Interviewer: The target is a DUF2922 domain-containing protein from Bacilli: MTSVLEMKFEAANGKILTLSLNDPKPNLTSTDVSNAMQMIINQDVFHLDGAPLAGVKQARLIDKTITDIL

The starting nanobody, numbered sequentially along its chain, is: QVQLQESGGGLVQAGGSLRLSCAGSGRISDFFLIAWFRQAPGKEREFVSSIFIDDDLTVYRDSVKGRFTIARDNAANAVYLQMNSLKPEDTAVYYCAAIDKSTLKVYWGQGTQVTVSS

Computed backbone of the complex, before any changes:
């Protein structure tokens, strides 16, 4: 079982930056995820076409299950 | 519970160098990123530099680029900030912060004072 936390940030111009984190713990809280994403925004160095990150767009946990049929 | 501890602060003359270190009770590989922030008296806390642990991607605020270097030290289980060509405007309390890879919790150190005299 592998899991990926996908974190999407919106820049001031509407463009999206996506960061991913492999194998997070299964009991993530929205507060912890939001605080981490806000810390990344507060670095104020991630710009898309000259626009800084302005906010959190979305965060989702993606679980992947691979079952061998053979 | 993760606890971060900064060290290496002090008093230095303009043009001088200092090396800050950030170590925690856990392994450096347990973090998604480790960052340095600073806060001068009467000012808001501001970002200085960060390192994303798995790919060693480094990020710097523009005003320190070329003067400061962030890197991990696996032997010491720490991240350091090498600060060269220091200026009086670099005077601040420097804080280490980290995001735990598994929980996404953000941890902050207690801060270490850097004073650059002219």
């Amino acid at each position: 079982m592998t899991s990926v936390l996908e974190m999407k940030f919106e820049a001031a111009n509407g463009k999206i930056l996506t960061l991913s984190l492999n194998d997070p713990k299964p009991n993530l809280t929205s507060t912890d995820v939001s605080n981490a994403m806000q810390m990344i925004i507060n670095q104020d160095v991630f710009h898309l076409d000259g626009a800084p990150l302005a906010g959190v767009k979305q965060a989702r946990l993606i679980d992947k299950t691979i079952t061998d049929i053979l | 519970q993760v606890q971060l501890q900064e060290s290496g602060g002090g008093l230095v003359q303009a043009g001088g160098s200092l090396r800050l270190s950030c170590a925690g009770s856990g392994r450096i590989s347990d973090f998604f990123l480790i960052a340095w922030f600073r806060q001068a008296p009467g000012k808001e806390r501001e970002f200085v530099s960060s390192i994303f642990i798995d790919d060693d991607l480094t990020v710097y605020r523009d005003s320190v680029k070329g003067r400061f270097t962030i890197a991990r030290d696996n032997a010491a289980n720490a991240v350091y900030l090498q600060m060269n060509s220091l200026k009086p405007e670099d005077t601040a309390v420097y804080y280490c912060a980290a995001i735990d890879k598994s929980t996404l919790k953000v941890y902050w150190g207690q801060g270490t004072q850097v004073t650059v005299s002219s």

Designer: Every structure and outcome here is a computed prediction, not a laboratory measurement.

Interviewer: The first step is S102I, in the binder's CDR3. The starting design has no reliable pose, so its residues have no known partners. Would the variant bind less well?

Designer: Yes, less well, by prediction. Isoleucine swaps a hydroxyl for a branched hydrocarbon, but no dependable contacts emerge to explain the loss. The start remains the incumbent, our best design so far.

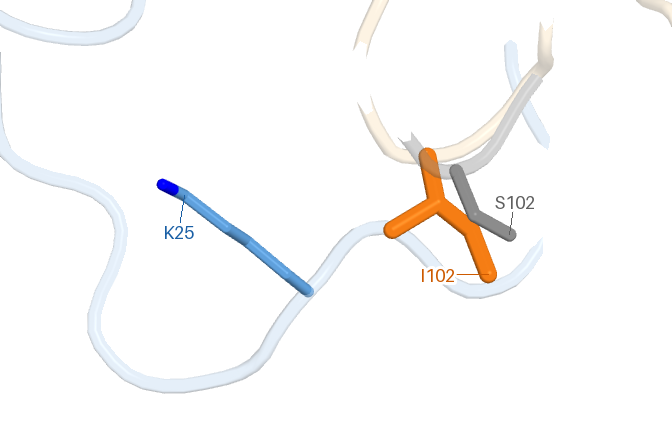
S102I near target K25, with the old binder laid onto the new pose, the old side chain gray, the new orange and target residues blue. Each close-up shows one of several predicted models, with close polar atoms joined by dashes; the text counts only contacts that most of the models share.

Interviewer: F32D/L104Y changes two hydrophobic residues, in CDR1 and CDR3. Is it a weaker or stronger partner?

Designer: Weaker, the prediction suggests, and still without a firm pose. Trading a ring for a charge could cost hydrophobic contact, but the tyrosine may be responsible instead.

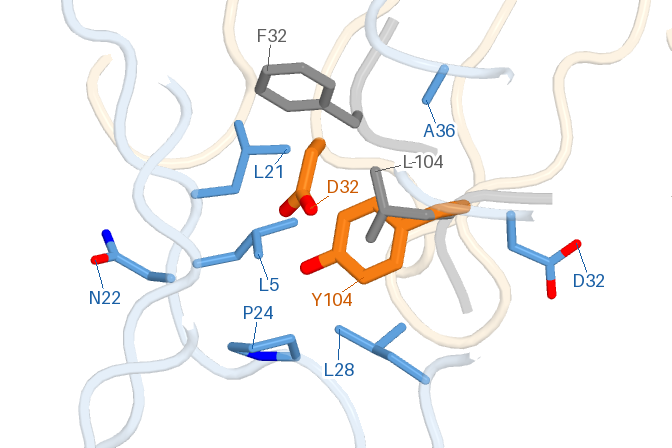
F32D/L104Y with target L5, L21, D32 and A36.

Interviewer: How would F32L/L33E, both in CDR1, change engagement with the target?

Designer: It weakens predicted engagement. One side chain shrinks and its neighbor becomes charged. Placement stays uncertain, and their effects can't be separated.

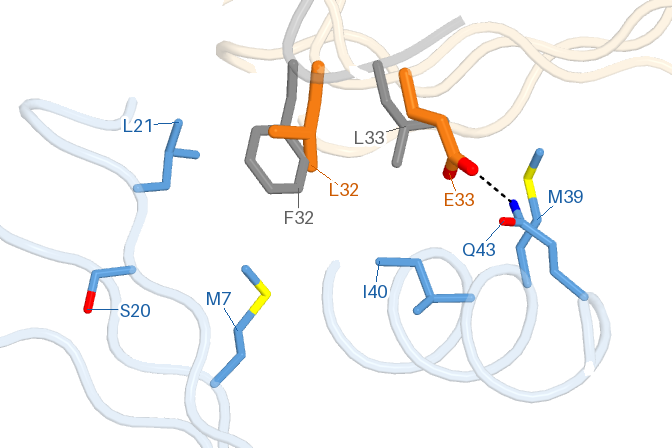
F32L/L33E with target M7, L21, M39 and I40.

Interviewer: L104G removes a CDR3 side chain. Would it bind less well than the incumbent?

Designer: Yes, it is expected to. There are no trustworthy contacts to consult, but glycine loses hydrophobic surface and loosens the backbone, and either could matter.

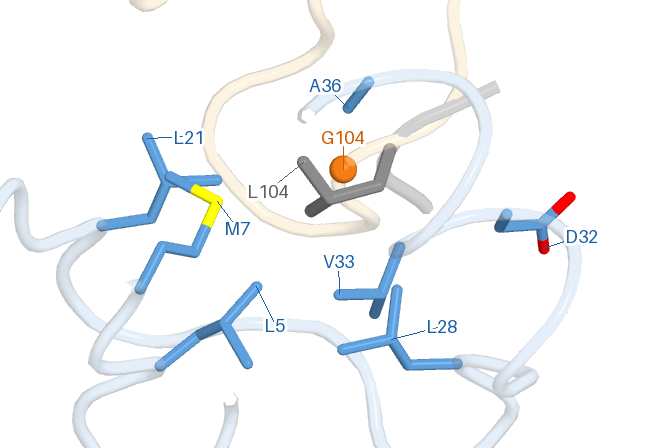
L104G with target L5, L21, V33 and A36.

Interviewer: Is F52L/K101L, placing leucines in CDR2 and CDR3, weaker or stronger?

Designer: Weaker, as modelled. It gives up an aromatic ring and a positive charge together, and the unresolved pose can't tell us which is missed.

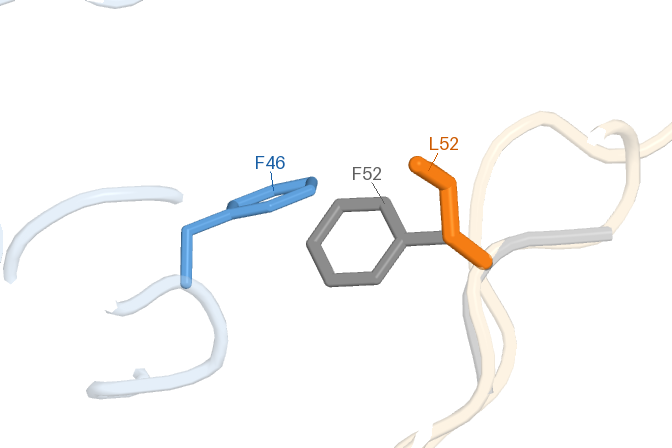
F52L, from F52L/K101L, near target F46.

Interviewer: How would S102V/L104Y, both in CDR3, affect engagement?

Designer: Predicted engagement falls, again with no clear pose. Both variants containing L104Y lose, but each has a second substitution, so tyrosine can't take the blame alone.

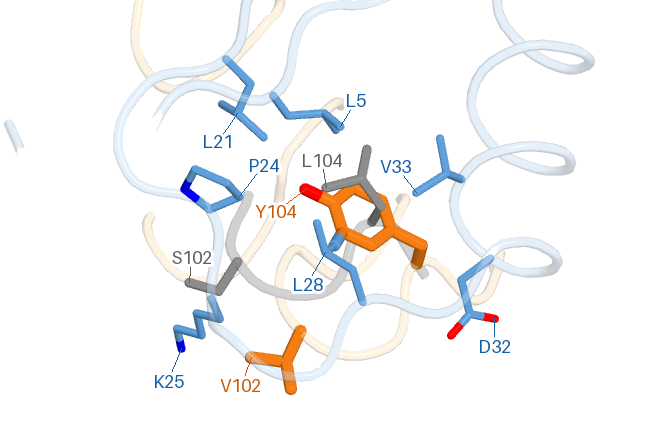
S102V/L104Y with target L5, L21, K25 and V33.

Interviewer: S50R replaces a small polar residue in CDR2. Would it bind less well?

Designer: Yes, according to the prediction. Arginine is long and charged and may not fit where serine does, though no reliable contacts confirm that.

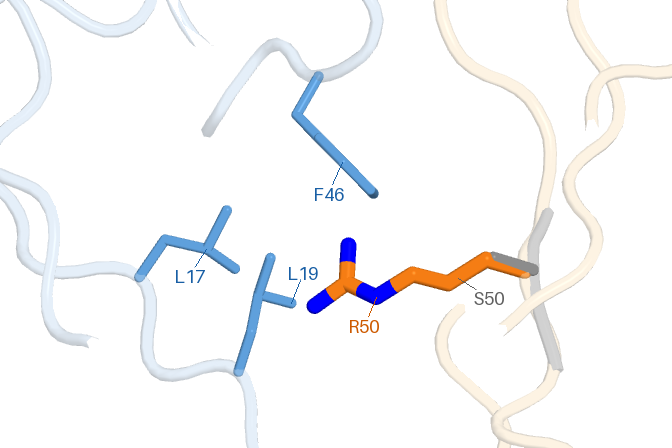
S50R with target L17, L19 and F46.

Interviewer: L33Q/A35S makes two CDR1 positions polar. Weaker or stronger?

Designer: Apparently neither, in the prediction. Both new residues are uncharged and close to the old ones in size, which may make them tolerable. The pose remains unsettled, and we keep the incumbent.

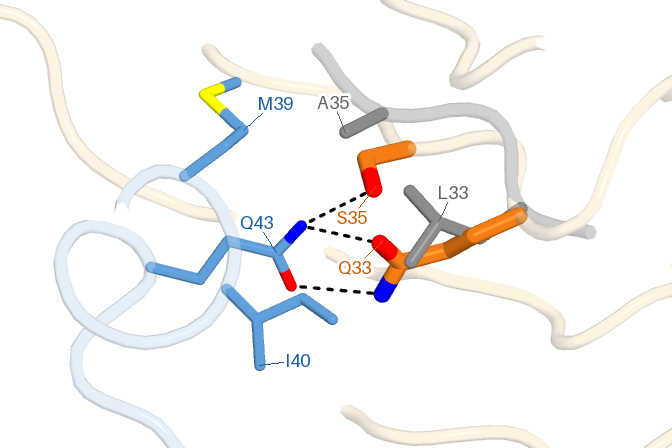
L33Q/A35S with target M39, I40 and Q43.

Interviewer: How would L33K/I99H, replacing hydrocarbon side chains in CDR1 and CDR3, change engagement?

Designer: It lowers modelled engagement, with no partners established. Both variants with a charge at binder position 33 do worse, although neither isolates that charge.

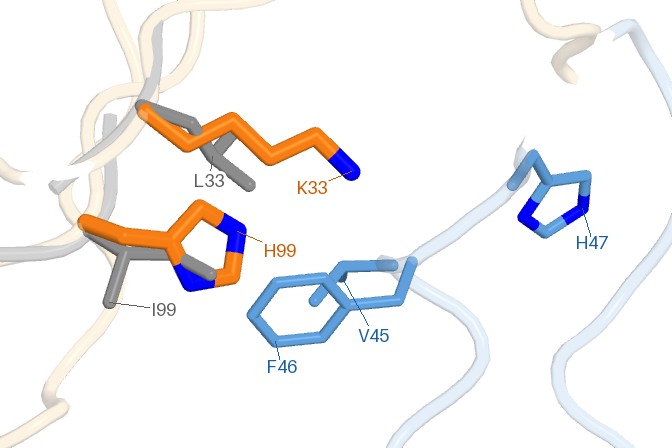
L33K/I99H with target V45, F46 and H47.

Interviewer: Back in CDR2, would S50K bind less well?

Designer: Yes, that is the prediction, and its placement is uncertain. Since lysine and arginine each lose as single substitutions, I infer that this position dislikes length, positive charge or both.

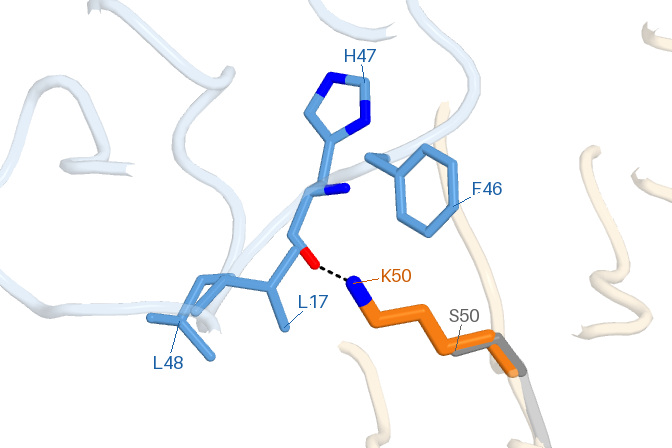
S50K with target L17, F46, H47 and L48.

Interviewer: A97V enlarges an alanine, with no known partner, at the base of CDR3. Weaker or stronger?

Designer: About equal, as computed. Valine does rest against M39 in a target helix, a reasonable hydrophobic pairing, but the contact brings no clear benefit. It isn't carried forward.

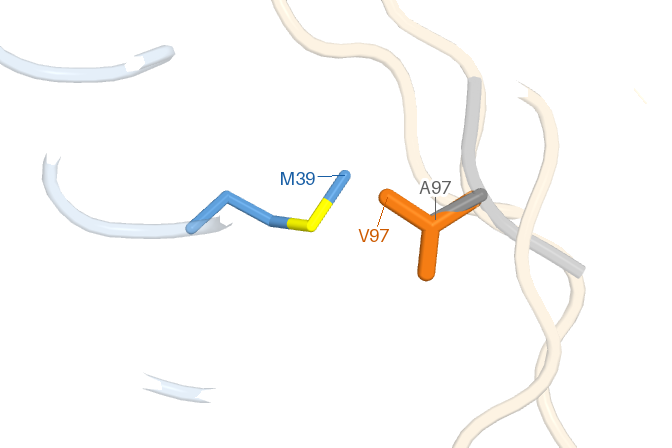
A97V beside target M39.

Interviewer: How would F52R/S102N, in CDR2 and CDR3, alter engagement?

Designer: It is predicted to weaken it, and the contacts are too uncertain to say why. Both variants lacking the binder's F52 lose, which hints that the ring matters, but each changes something else too.

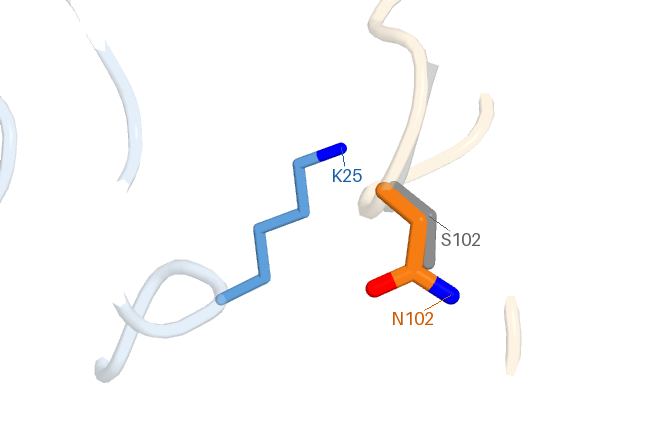
S102N, from F52R/S102N, near target K25.

Interviewer: L33W/A35R adds bulk at two CDR1 positions. Would it bind less well?

Designer: Yes, in the prediction. Crowding or the added charge could be responsible, but without a dependable pose that is conjecture.

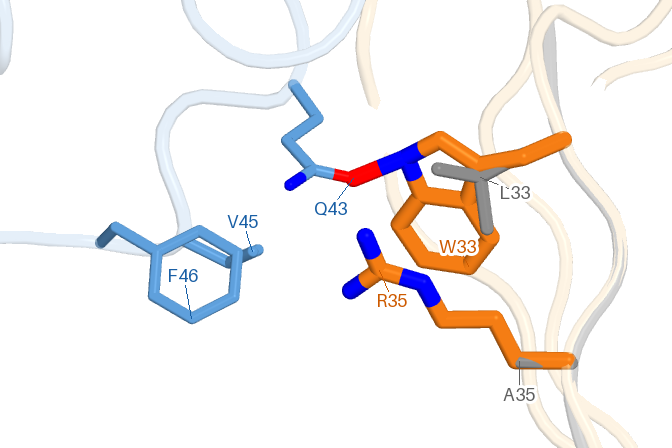
L33W/A35R with target Q43, V45 and F46.

Interviewer: L33M changes just that CDR1 leucine, which has no established contacts. Weaker or stronger?

Designer: Stronger, the prediction says, and it becomes the incumbent. The methionine lies against the target's helical M39, I40 and Q43. Being hydrophobic, unbranched and flexible, it probably conforms to this surface better than leucine. That fits the lack of gain with polar, charged or bulky residues here, though those all come with other substitutions.

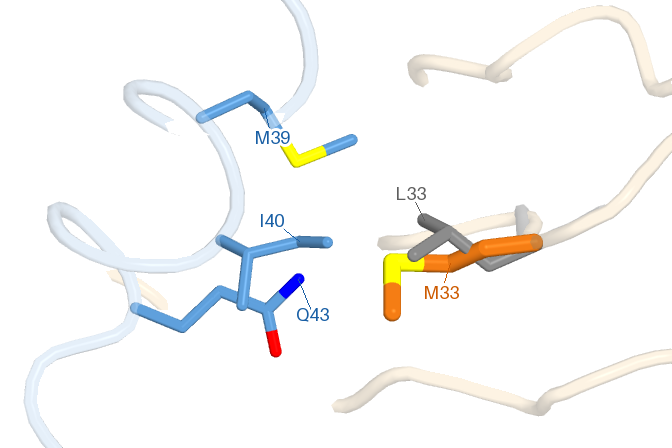
L33M with target M39, I40 and Q43.

Interviewer: Next is K101R/S102F, in CDR3. The incumbent's K101 touches target L21, while its S102 leans on target K25 and makes a backbone-to-backbone hydrogen bond with it. How does engagement change?

Designer: Predicted engagement strengthens greatly, and both substitutions are carried forward. R101 and F102 keep the same partners, so the contacts alone don't explain the size of the gain. Arginine retains the charge, and a flat ring may cover the hydrocarbon stem of K25 better than serine. Hydrophobicity alone seems insufficient, since S102I loses, albeit before L33M. Neither substitution can be credited separately.

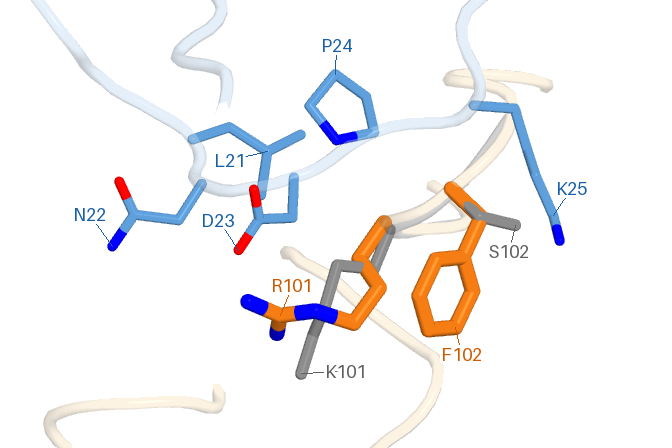
K101R/S102F with target L21, N22, D23, P24 and K25.

Interviewer: Now T58P/F102W. The binder's T58, in CDR2, has no consistent target contact, and F102 has the packing and backbone bond with K25. Would this bind less well?

Designer: No, it is predicted to bind better, and becomes the incumbent. W102 keeps both interactions, P58 still lacks a regular partner, and the binder's A35 now meets target M39. The larger ring might cover K25 more fully, or proline might stiffen the binder's backbone. This step can't distinguish the two.

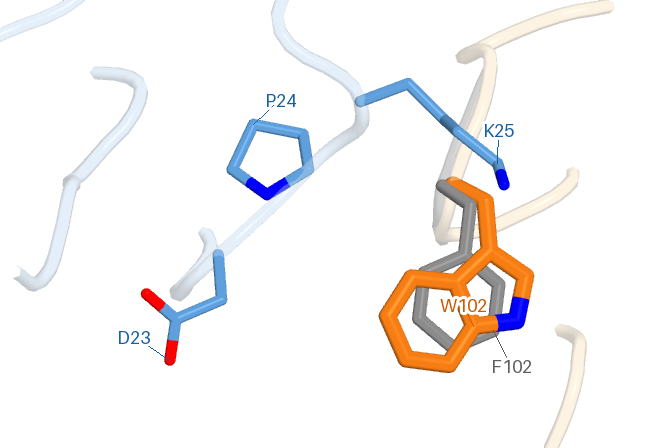
F102W, from T58P/F102W, with target D23, P24 and K25.

Interviewer: Which design is best overall?

Designer: That one, carrying L33M/T58P/K101R/S102W. It has a confidently modelled interface and is predicted to bind far better than the start: QVQLQESGGGLVQAGGSLRLSCAGSGRISDFFMIAWFRQAPGKEREFVSSIFIDDDLPVYRDSVKGRFTIARDNAANAVYLQMNSLKPEDTAVYYCAAIDRWTLKVYWGQGTQVTVSS

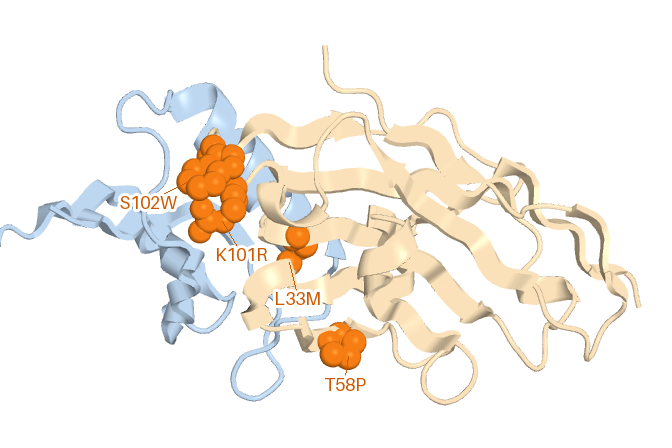
The whole final complex, with the target pale blue, the binder pale orange and side chains that differ from the start as orange spheres.

Interviewer: What does this target want from a binder?

Designer: The predictions favor broad hydrophobic coverage of its helical face and neighboring strands. Along the helix, the binder's M33 meets I40, its A35 and framework F37 meet M39, its I99 covers A36, M39 and I40, and its V106 touches N35 and A36. The binder's L104 spans target L5, L21, V33 and A36, while its F32 covers M7 and L21. At the loop after the helix, the binder's F47 touches Q43 and V45, its V59 touches V45 and F46, and its F52 bridges F46 and strand residue L19.

A few polar contacts complete the modelled interface. The binder's S50 hydrogen-bonds to target Q43, and its K105 forms a salt bridge with target D32. Its R101 lies on L21 and bonds to the backbone of N22, while its W102 holds K25 through both packing and a backbone bond.

On the binder, then, the predictions favor a flexible hydrophobic residue at 33, a small polar one at 50, leucine at 104, and arginine paired with an aromatic at 101 and 102. They disfavor long positive side chains at 50, glycine at 104 and, more tentatively because those substitutions come in pairs, charges at the nonpolar positions 32, 33, 35 and 52.